# Walking a Minibinder Across a Charged, Greasy Transposase Surface

The site in this study posed a mixed chemical problem. A strand of the target offered its backbone for pairing, greasy and aromatic side chains lay beside it, and lysines and arginines ringed the whole patch. A binder had to bury hydrophobic surface, extend the strand pairing and answer the positive charge, all at once.

The target was the transposase IS200-like domain-containing protein from *Aquirufa*; transposases of this family move short DNA elements. The binder was a 93-residue minibinder. Structures and binding outcomes alike were computed with a model, not measured.

Target sequence: MNMSDSLIQIYVHAVWTTKNREPFILPELKDPLCKHIQAELEKMNCQLIIINSMPNRIHCLFSICSTKSISFIIKQIKGSSSRYINLQYSPPNKLEWQIGYAAFSVSKLALNKVYEYIKFQHDIHGFKSMDNK

Starting binder sequence: MEFEEFFEKLIGILSPKIRKLLREFLKDVVIEFDGDPDNPEEFVEVVSDILEDIIDYFLYLNKDDFSSEEIKEFKEKFRIFLEELKKFFKKNR

Folding the sequences together gives this model.
């Protein structure tokens, strides 16, 4: 069992999109993309709580149990994930992330509400992300 | 700078209740832009995308505090300000 530092319990909800909101995340890419992001977070002593991949965006909730900055963590998983998908799967349209991201601190009391927000993204928005943008 | 001006304009059109909730919500937000500052069109697109995600999340977290009419009005005003911001950057090219 990984004994994380009990003095550091920071939860982060991060969101970022594909370049120009293009639907680059094909259905068959969702599982390998999300598993890759989970593995990269674990390498940085972070734990993924939930991730939801829409065709043009990622929402994830994770805990930080290290001294690495949120900026470092998000840039690492964005850069690594696009390279992984493009090299391993050679999708017809290269996966590119839009520059930038938003990140929100999440209190322990809010975890369940944020978990549900991320889990039910499709139900909350329907398919608005592809057609609304 | 222009971010702050745009943001103050958005807040200024809101009811006092919504404005208070939005200010409290934004205390917990970290936004990072890693775009090219010499490319204002790219900057505006990045800002717009991130602000849409932030506002969507804000409305979800506070959905029980707003009527459907308040949400609709807020979203329409937000869309209008985003279009005004894009026009401002294009005009100053």
């Amino acid at each position: 069992m990984n004994m994380s530092d009990s003095l550091i319990q920071i939860y982060v909800h991060a969101v970022w999109t594909t370049k120009n909101r293009e639907p680059f995340i094909l259905p068959e890419l969702k599982d390998p993309l999300c598993k890759h992001i989970q593995a990269e977070l674990e390498k940085m002593n972070c734990q993924l709580i939930i991730i939801n991949s829409m065709p043009n965006r990622i929402h994830c909730l994770f805990s930080i149990c290290s001294t690495k900055s949120i900026s470092f963590i998000i840039k690492q998983i964005k850069g690594s994930s696009s390279r992984y998908i493009n090299l391993q799967y050679s999708p017809p349209n290269k996966l590119e992330w839009q520059i930038g991201y938003a990140a929100f601190s999440v209190s322990k009391l809010a975890l369940n509400k944020v978990y549900e927000y991320i889990k039910f993204q499709h139900d909350i928005h329907g398919f608005k992300s592809m057609d609304n943008k | 700078m222009e971010f702050e001006e745009f943001f103050e304009k958005l807040i200024g059109i809101l009811s006092p209740k919504i404005r208070k909730l939005l200010r409290e919500f934004l205390k917990d937000v970290v936004i990072e832009f890693d775009g090219d500052p010499d490319n204002p069109e790219e900057f505006v697109e990045v800002v717009s995308d991130i602000l849409e995600d932030i506002i969507d999340y804000f409305l979800y977290l506070n959905k029980d505090d707003f009527s459907s009419e308040e949400i609709k009005e807020f979203k329409e005003k937000f869309r209008i300000f985003l279009e005004e911001l894009k026009k401002f950057f294009k005009k100053n090219r």

In the starting model, the binder's strand 1 paired with the target strand around Y101, A103 and S105. Binder F25, V29, I54 and Y57 gathered around target F104, while Y60 and L61 reached the target helix holding K113 and Y117. Binder acids E42, D49, D53 and D56 faced target K19, R21, R57 and K128, respectively. Each variant below was compared with the parent sequence, meaning the best design so far.

## F33N + Y57I

In the presence of F33N + Y57I, binding to the target was predicted to be about unaffected, and the parent sequence stayed. F33, in a loop, made only slight contact with target G100, and N33 did little more. On helix 3, Y57 had rested on target H13, F104, V114 and Y117; I57 kept all but V114 and added H59. Isoleucine probably sufficed because it is still hydrophobic.

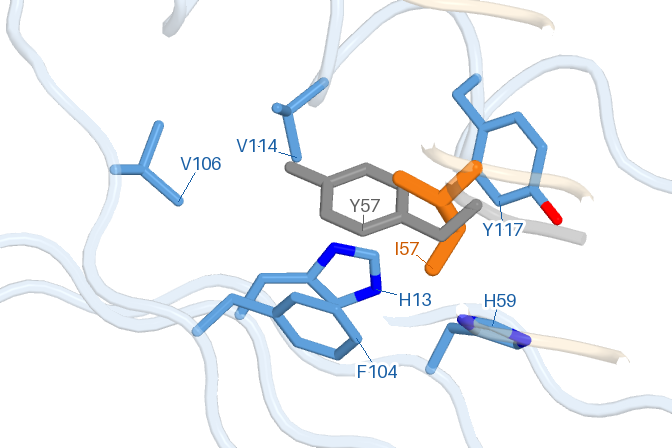
Y57I near target residues H13, H59, F104, V106, V114 and Y117, with the old side chain gray, the new one orange and the target blue. Each close-up shows one of several predicted models, with close polar atoms joined by dashes; a bond that most other predictions lack is treated as absent in the text.

## D34P + Y60E

Predicted binding after D34P + Y60E was weaker, so the parent sequence was kept. Loop residue D34 had sat against target I99, and helix 3 residue Y60 against Y117 and I124. The model gave no reliable placement for the variant, so its new contacts are unknown. One plausible factor was the exchange of Y60's broad aromatic ring for a charged side chain.

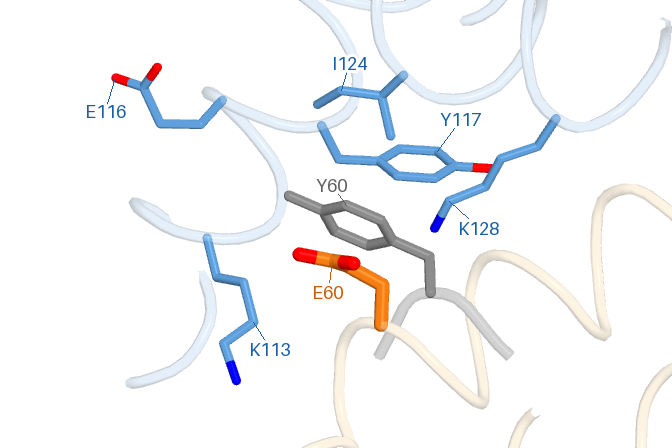
Y60E near target residues K113, E116, Y117, I124 and K128.

## E45D + D53S + Y60Q

Modelled binding strength for the E45D + D53S + Y60Q variant was lower than for the parent sequence, which remained in place. All three positions lie on helix 3. E45 had only brushed target R21, D53 had formed a salt bridge with R57, and Y60 had covered Y117 and I124. Again no trustworthy pose emerged. Glutamine's lack of an aromatic ring may have contributed, but the three substitutions cannot be separated.

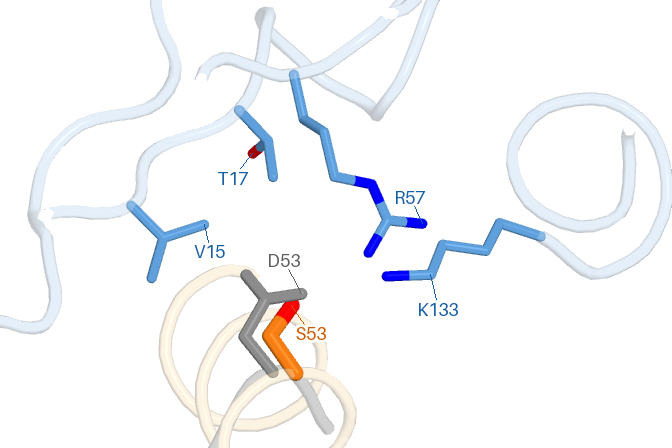
D53S, laid onto the earlier design's pose, near target residues V15, T17, R57 and K133.

## D53Q + I54L + Y60K

With D53Q + I54L + Y60K, the association with the target was predicted to deteriorate, and the parent sequence stood. These helix 3 residues had supplied the salt bridge to target R57, contact with A102 and F104, and cover over Y117 and I124. The variant's own contacts could not be modelled dependably. Lysine at position 60 would bring positive charge towards target K113, a likely but unproven penalty.

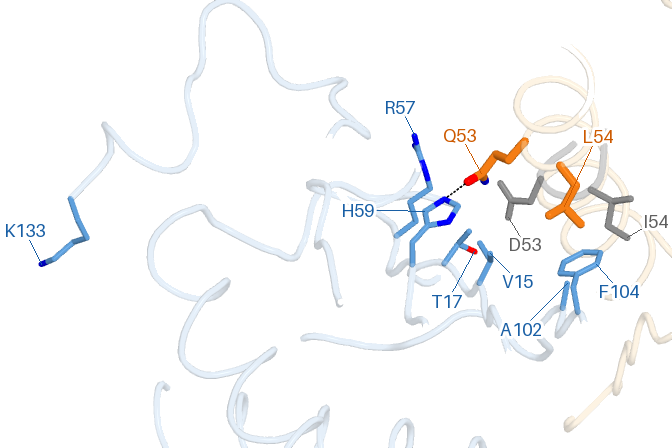
D53Q and I54L near target residues V15, T17, R57, H59, A102, F104 and K133.

## D28Q + I54L

Within the binder, D28Q + I54L was predicted to leave affinity for the target about the same, so the parent sequence did not change. D28, at the end of helix 2, had made two hydrogen bonds to target S105 through its own backbone; Q28 kept the backbone-to-backbone one. L54 still touched F104 but not A102. Backbone pairing depends little on the side chain, which may be why position 28 tolerated the swap.

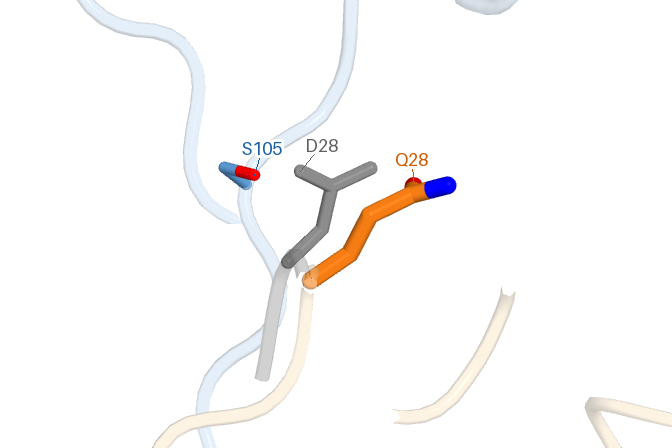
D28Q near target residue S105.

## G35I + I54F + L61Q

Bearing G35I + I54F + L61Q, the binder was predicted to bind the target less strongly, and the parent sequence was retained. Loop residue G35 had made slight contact with target I99, I54 had lain on A102 and F104, and L61 had rested on K113 while its backbone bonded there. The variant had no dependable pose. Polar glutamine was perhaps a poor replacement for leucine's hydrophobic surface.

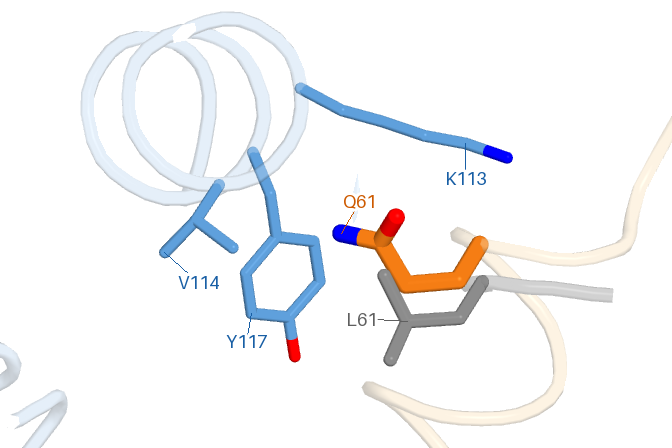
L61Q near target residues K113, V114 and Y117.

## D28G + E32D + Y57F

In the presence of D28G + E32D + Y57F, binding to the target was predicted to be greatly enhanced, and this variant became the new parent sequence. G28 kept both backbone bonds to target S105. On strand 1, D32 held its pairing and hydrogen bond with Y101 but gave up E32's bond to S71 and salt bridge with target K75. F57 kept every contact of Y57, whose hydroxyl had made no listed bond, so losing it probably cost little.

The binder also shifted on the target. D34 now paired with K78, P37 met I99, and D49 reached R57. The gain belongs to the trio, not to any one member.

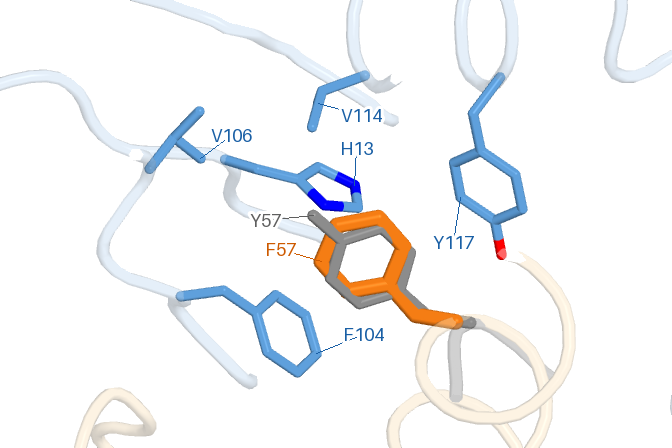
Y57F near target residues H13, F104, V106, V114 and Y117.

## V46S + D49T

Predicted binding after V46S + D49T was stronger, and the pair was carried into the new parent sequence. Both sit on helix 3. S46 still touched target Q98 and I99, and its side chain now hydrogen-bonded to I99's backbone, something valine cannot do. T49 gave up D49's salt bridges with R21 and R57 but hydrogen-bonded to R21 and Q98. Which substitution mattered more is unresolved.

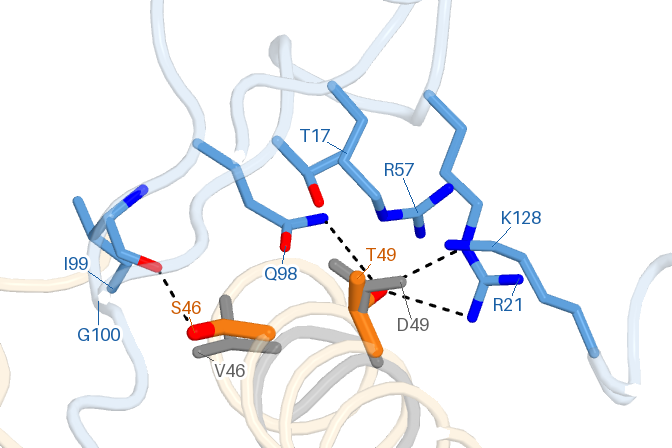
V46S and D49T near target residues T17, R21, R57, Q98, I99, G100 and K128.

## D34F + E45A + I54L

Modelled binding strength for the D34F + E45A + I54L variant was far lower than for the parent sequence, which was kept. D34 had paired with target K78 and hydrogen-bonded to G100's backbone; F34 lay instead on target K75 and Y101. E45 had formed a salt bridge with R21, whereas A45 only grazed Q98. L54 still met F104. The likeliest cost was lost charge pairing, since neither phenylalanine nor alanine carries a charge.

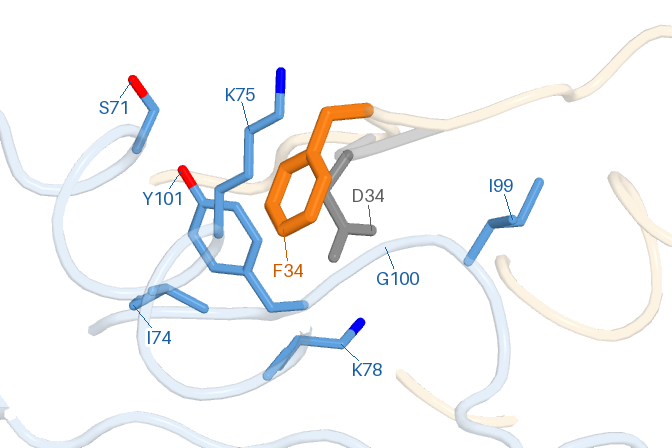
D34F near target residues S71, I74, K75, K78, I99, G100 and Y101.

## D32E + S46T

With D32E + S46T, the association with the target was predicted to deteriorate, leaving the parent sequence unchanged. E32 held its contacts with target Y101 and regained the hydrogen bond to S71. T46, however, made only light contact with Q98 and I99, without S46's bond to I99's backbone. Elsewhere, D34 lost its salt bridge with K78, which may have outweighed the regained bond.

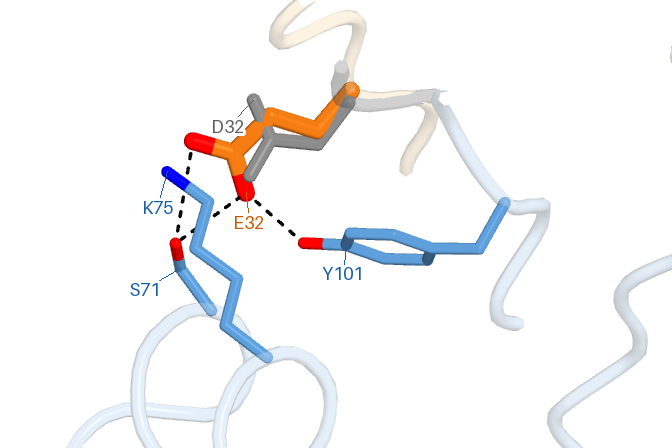
D32E near target residues S71, K75 and Y101.

## S46L + D56N + F57Y

Within the binder, S46L + D56N + F57Y was predicted to decrease affinity for the target, so the parent sequence persisted. L46 touched target I99 but lost the bond to its backbone, as leucine has no polar group to offer. On the same helix, D56 had hydrogen-bonded to Y117, while N56 hardly met it. Y57 kept F57's contacts and added a backbone hydrogen bond to Y117, which did not rescue the combination.

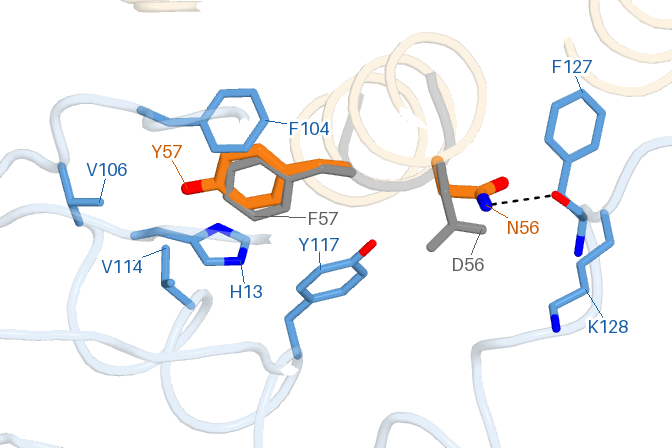
D56N and F57Y near target residues H13, F104, V106, V114, Y117, F127 and K128.

## P37Y + S46T + D56L

Bearing P37Y + S46T + D56L, the binder was predicted to bind the target less strongly, and the parent sequence held. Loop residue Y37 still rested on target I99, as P37 had. T46 this time kept the bond to I99's backbone and gained one to Q98. L56 gave up D56's hydrogen bond to Y117 and settled on H125, S129 and M130. A nonpolar side chain cannot replace that bond, a possible reason for the loss.

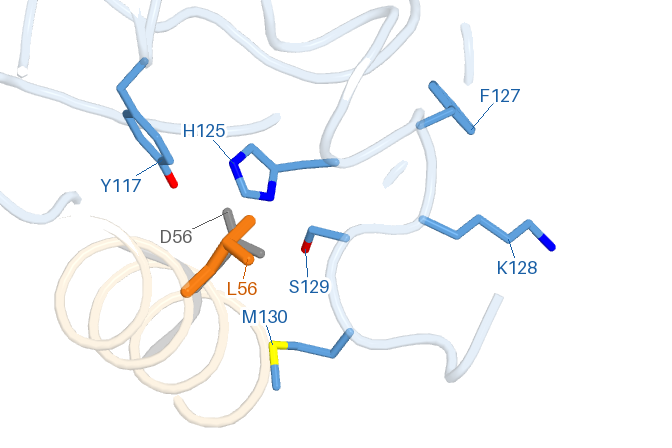
D56L near target residues Y117, H125, F127, K128, S129 and M130.

## F25G + E42K + D53E

In the presence of F25G + E42K + D53E, binding to the target was predicted to be greatly diminished, and the parent sequence was kept. On helix 2, F25 had lain on target F104; G25 scarcely met it. On helix 3, K42 lost E42's contact with I99, while E53 gained salt bridges with R21 and K128 and kept the one with R57. Even so, the binder shifted: G28 now paired with A103 instead of S105, and V30 with Y101 instead of A103. Removing F25's large aromatic side chain may have loosened the fit.

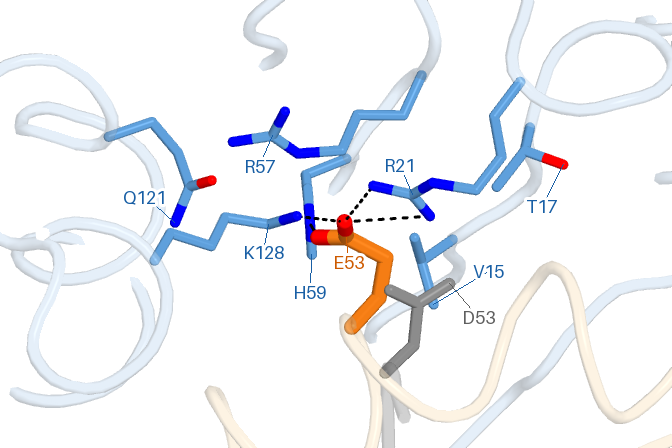
D53E near target residues V15, T17, R21, R57, H59, Q121 and K128.

## G28D + F57L + K75L

Predicted binding after G28D + F57L + K75L was about the same, so the parent sequence stayed. D28 kept its backbone pairing with target S105. L57 retained H13, F104 and Y117 but not V114. On helix 4, binder K75 had barely met F127 and K128, whereas L75 lay on M130. Y60 lost its bond to K113's backbone. Leucine's hydrophobic character probably helped position 57 tolerate the change.

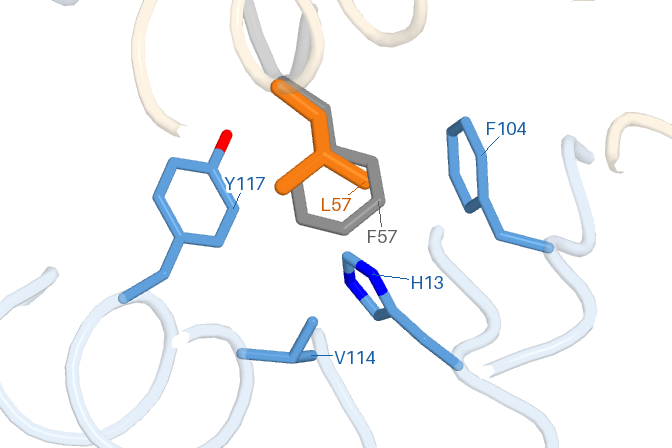
F57L near target residues H13, F104, V114 and Y117.

## D34Y + D56V + Y60K

Modelled binding strength for the D34Y + D56V + Y60K variant was far lower than for the parent sequence, which remained. The parent's D34 had paired with target K78, D56 had bonded to Y117, and Y60 had covered K113, Y117 and I124. No reliable pose showed what replaced them. Two acids were lost and a lysine gained beside a positively charged surface, a plausible source of the drop.

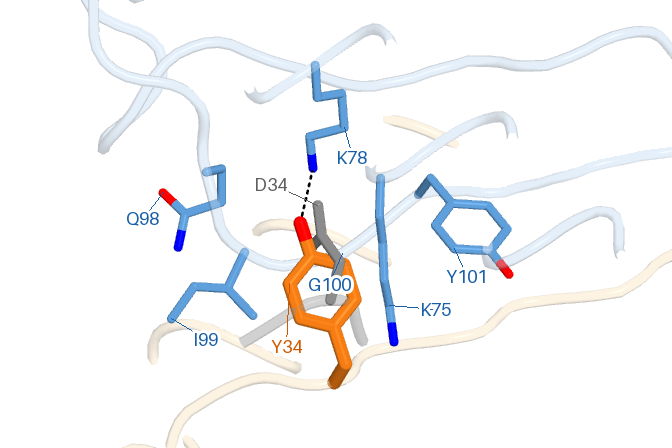
D34Y near target residues K75, K78, Q98, I99, G100 and Y101.

## I50A + Y60H

With I50A + Y60H, the association with the target was predicted to deteriorate, and the parent sequence was retained. On helix 3, I50 had rested on target G100 and Y101, while A50 just grazed A102. H60 kept Y117 but lost K113 and I124. Both new side chains are smaller, so less buried surface is a reasonable inference.

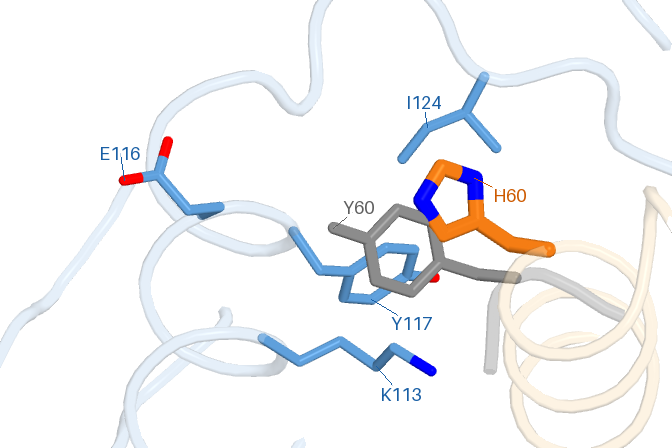
Y60H near target residues K113, E116, Y117 and I124.

## V30Y + L61M + F89Y

Within the binder, V30Y + L61M + F89Y was predicted to increase affinity for the target, making this variant the new parent sequence. On strand 1, Y30 kept V30's backbone pairing with target A103 and added side-chain contact with Y101 and A103. M61 kept L61's contacts with K113 and added V114. Helix 4 residue 89 had no steady target contact before or after. Tyrosine's larger aromatic surface may have helped, though the trio was never separated.

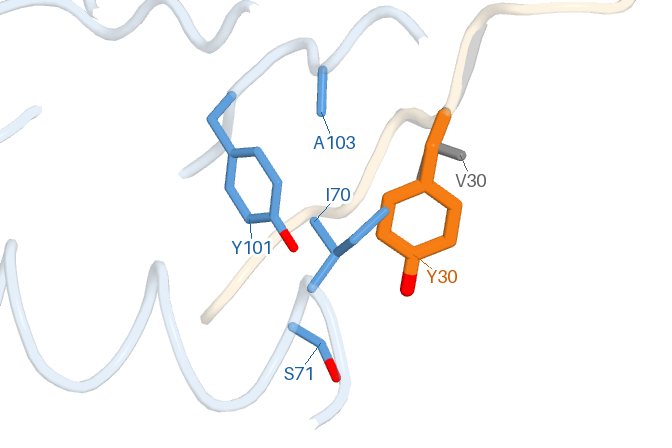
V30Y near target residues I70, S71, Y101 and A103.

## E52Y + D53N + F78I

Bearing E52Y + D53N + F78I, the binder was predicted to bind the target with about unchanged strength, and the parent sequence stayed. On helix 3, Y52 kept target F127 and added M130 but lost E52's salt bridge with R21. N53 still touched V15 without D53's salt bridge to R57. On helix 4, I78 remained against F127. The contacts do not explain why losing two salt bridges cost so little.

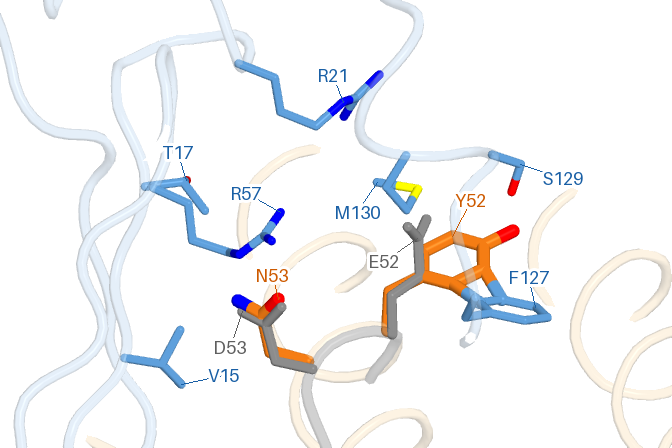
E52Y and D53N near target residues V15, T17, R21, R57, F127, S129 and M130.

## The final design

The overall best was therefore the V30Y + L61M + F89Y variant, which also carried D28G, E32D, Y57F, V46S and D49T. Its predicted binding was far better than that of the starting design.

Final binder sequence: MEFEEFFEKLIGILSPKIRKLLREFLKGVYIDFDGDPDNPEEFVESVSTILEDIIDFFLYMNKDDFSSEEIKEFKEKFRIFLEELKKFYKKNR

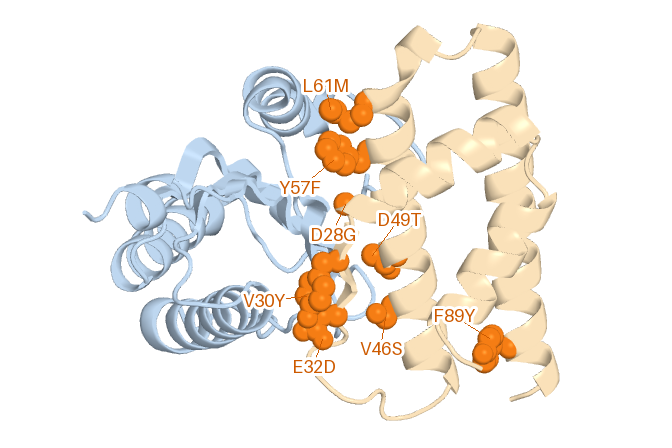
The whole final complex, with the target pale blue, the binder pale orange and the side chains that differ from the start shown as orange spheres.

## What this target wants from a binder

The predictions favor a hydrophobic core around target F104. Position 57 needs a greasy side chain: phenylalanine sat in the best design, but isoleucine and leucine appeared in variants that held level. F25 and I50 are best left large, since glycine and alanine there came with losses. Position 54 seems to accept leucine.

Strand 1 should keep its backbone pairing with Y101, A103 and S105. Position 28 tolerated several side chains, while tyrosine at 30 and aspartate at 32 accompanied gains.

At the rim, the predictions favor aspartate at 34, facing K78; proline, phenylalanine and tyrosine there all came with losses. Aspartate at 56, near Y117, is likewise worth keeping. Position 53 is less clear, because serine, glutamine and glutamate came with losses but asparagine did not. Serine at 46 fared better than threonine or leucine.

At the far end of helix 3, Y60 deserves the most caution: glutamate, glutamine, lysine and histidine all accompanied weaker predicted binding. Position 61 appears to want a hydrophobic side chain, such as leucine or methionine. Since every variant combined substitutions, these remain leanings, not proofs.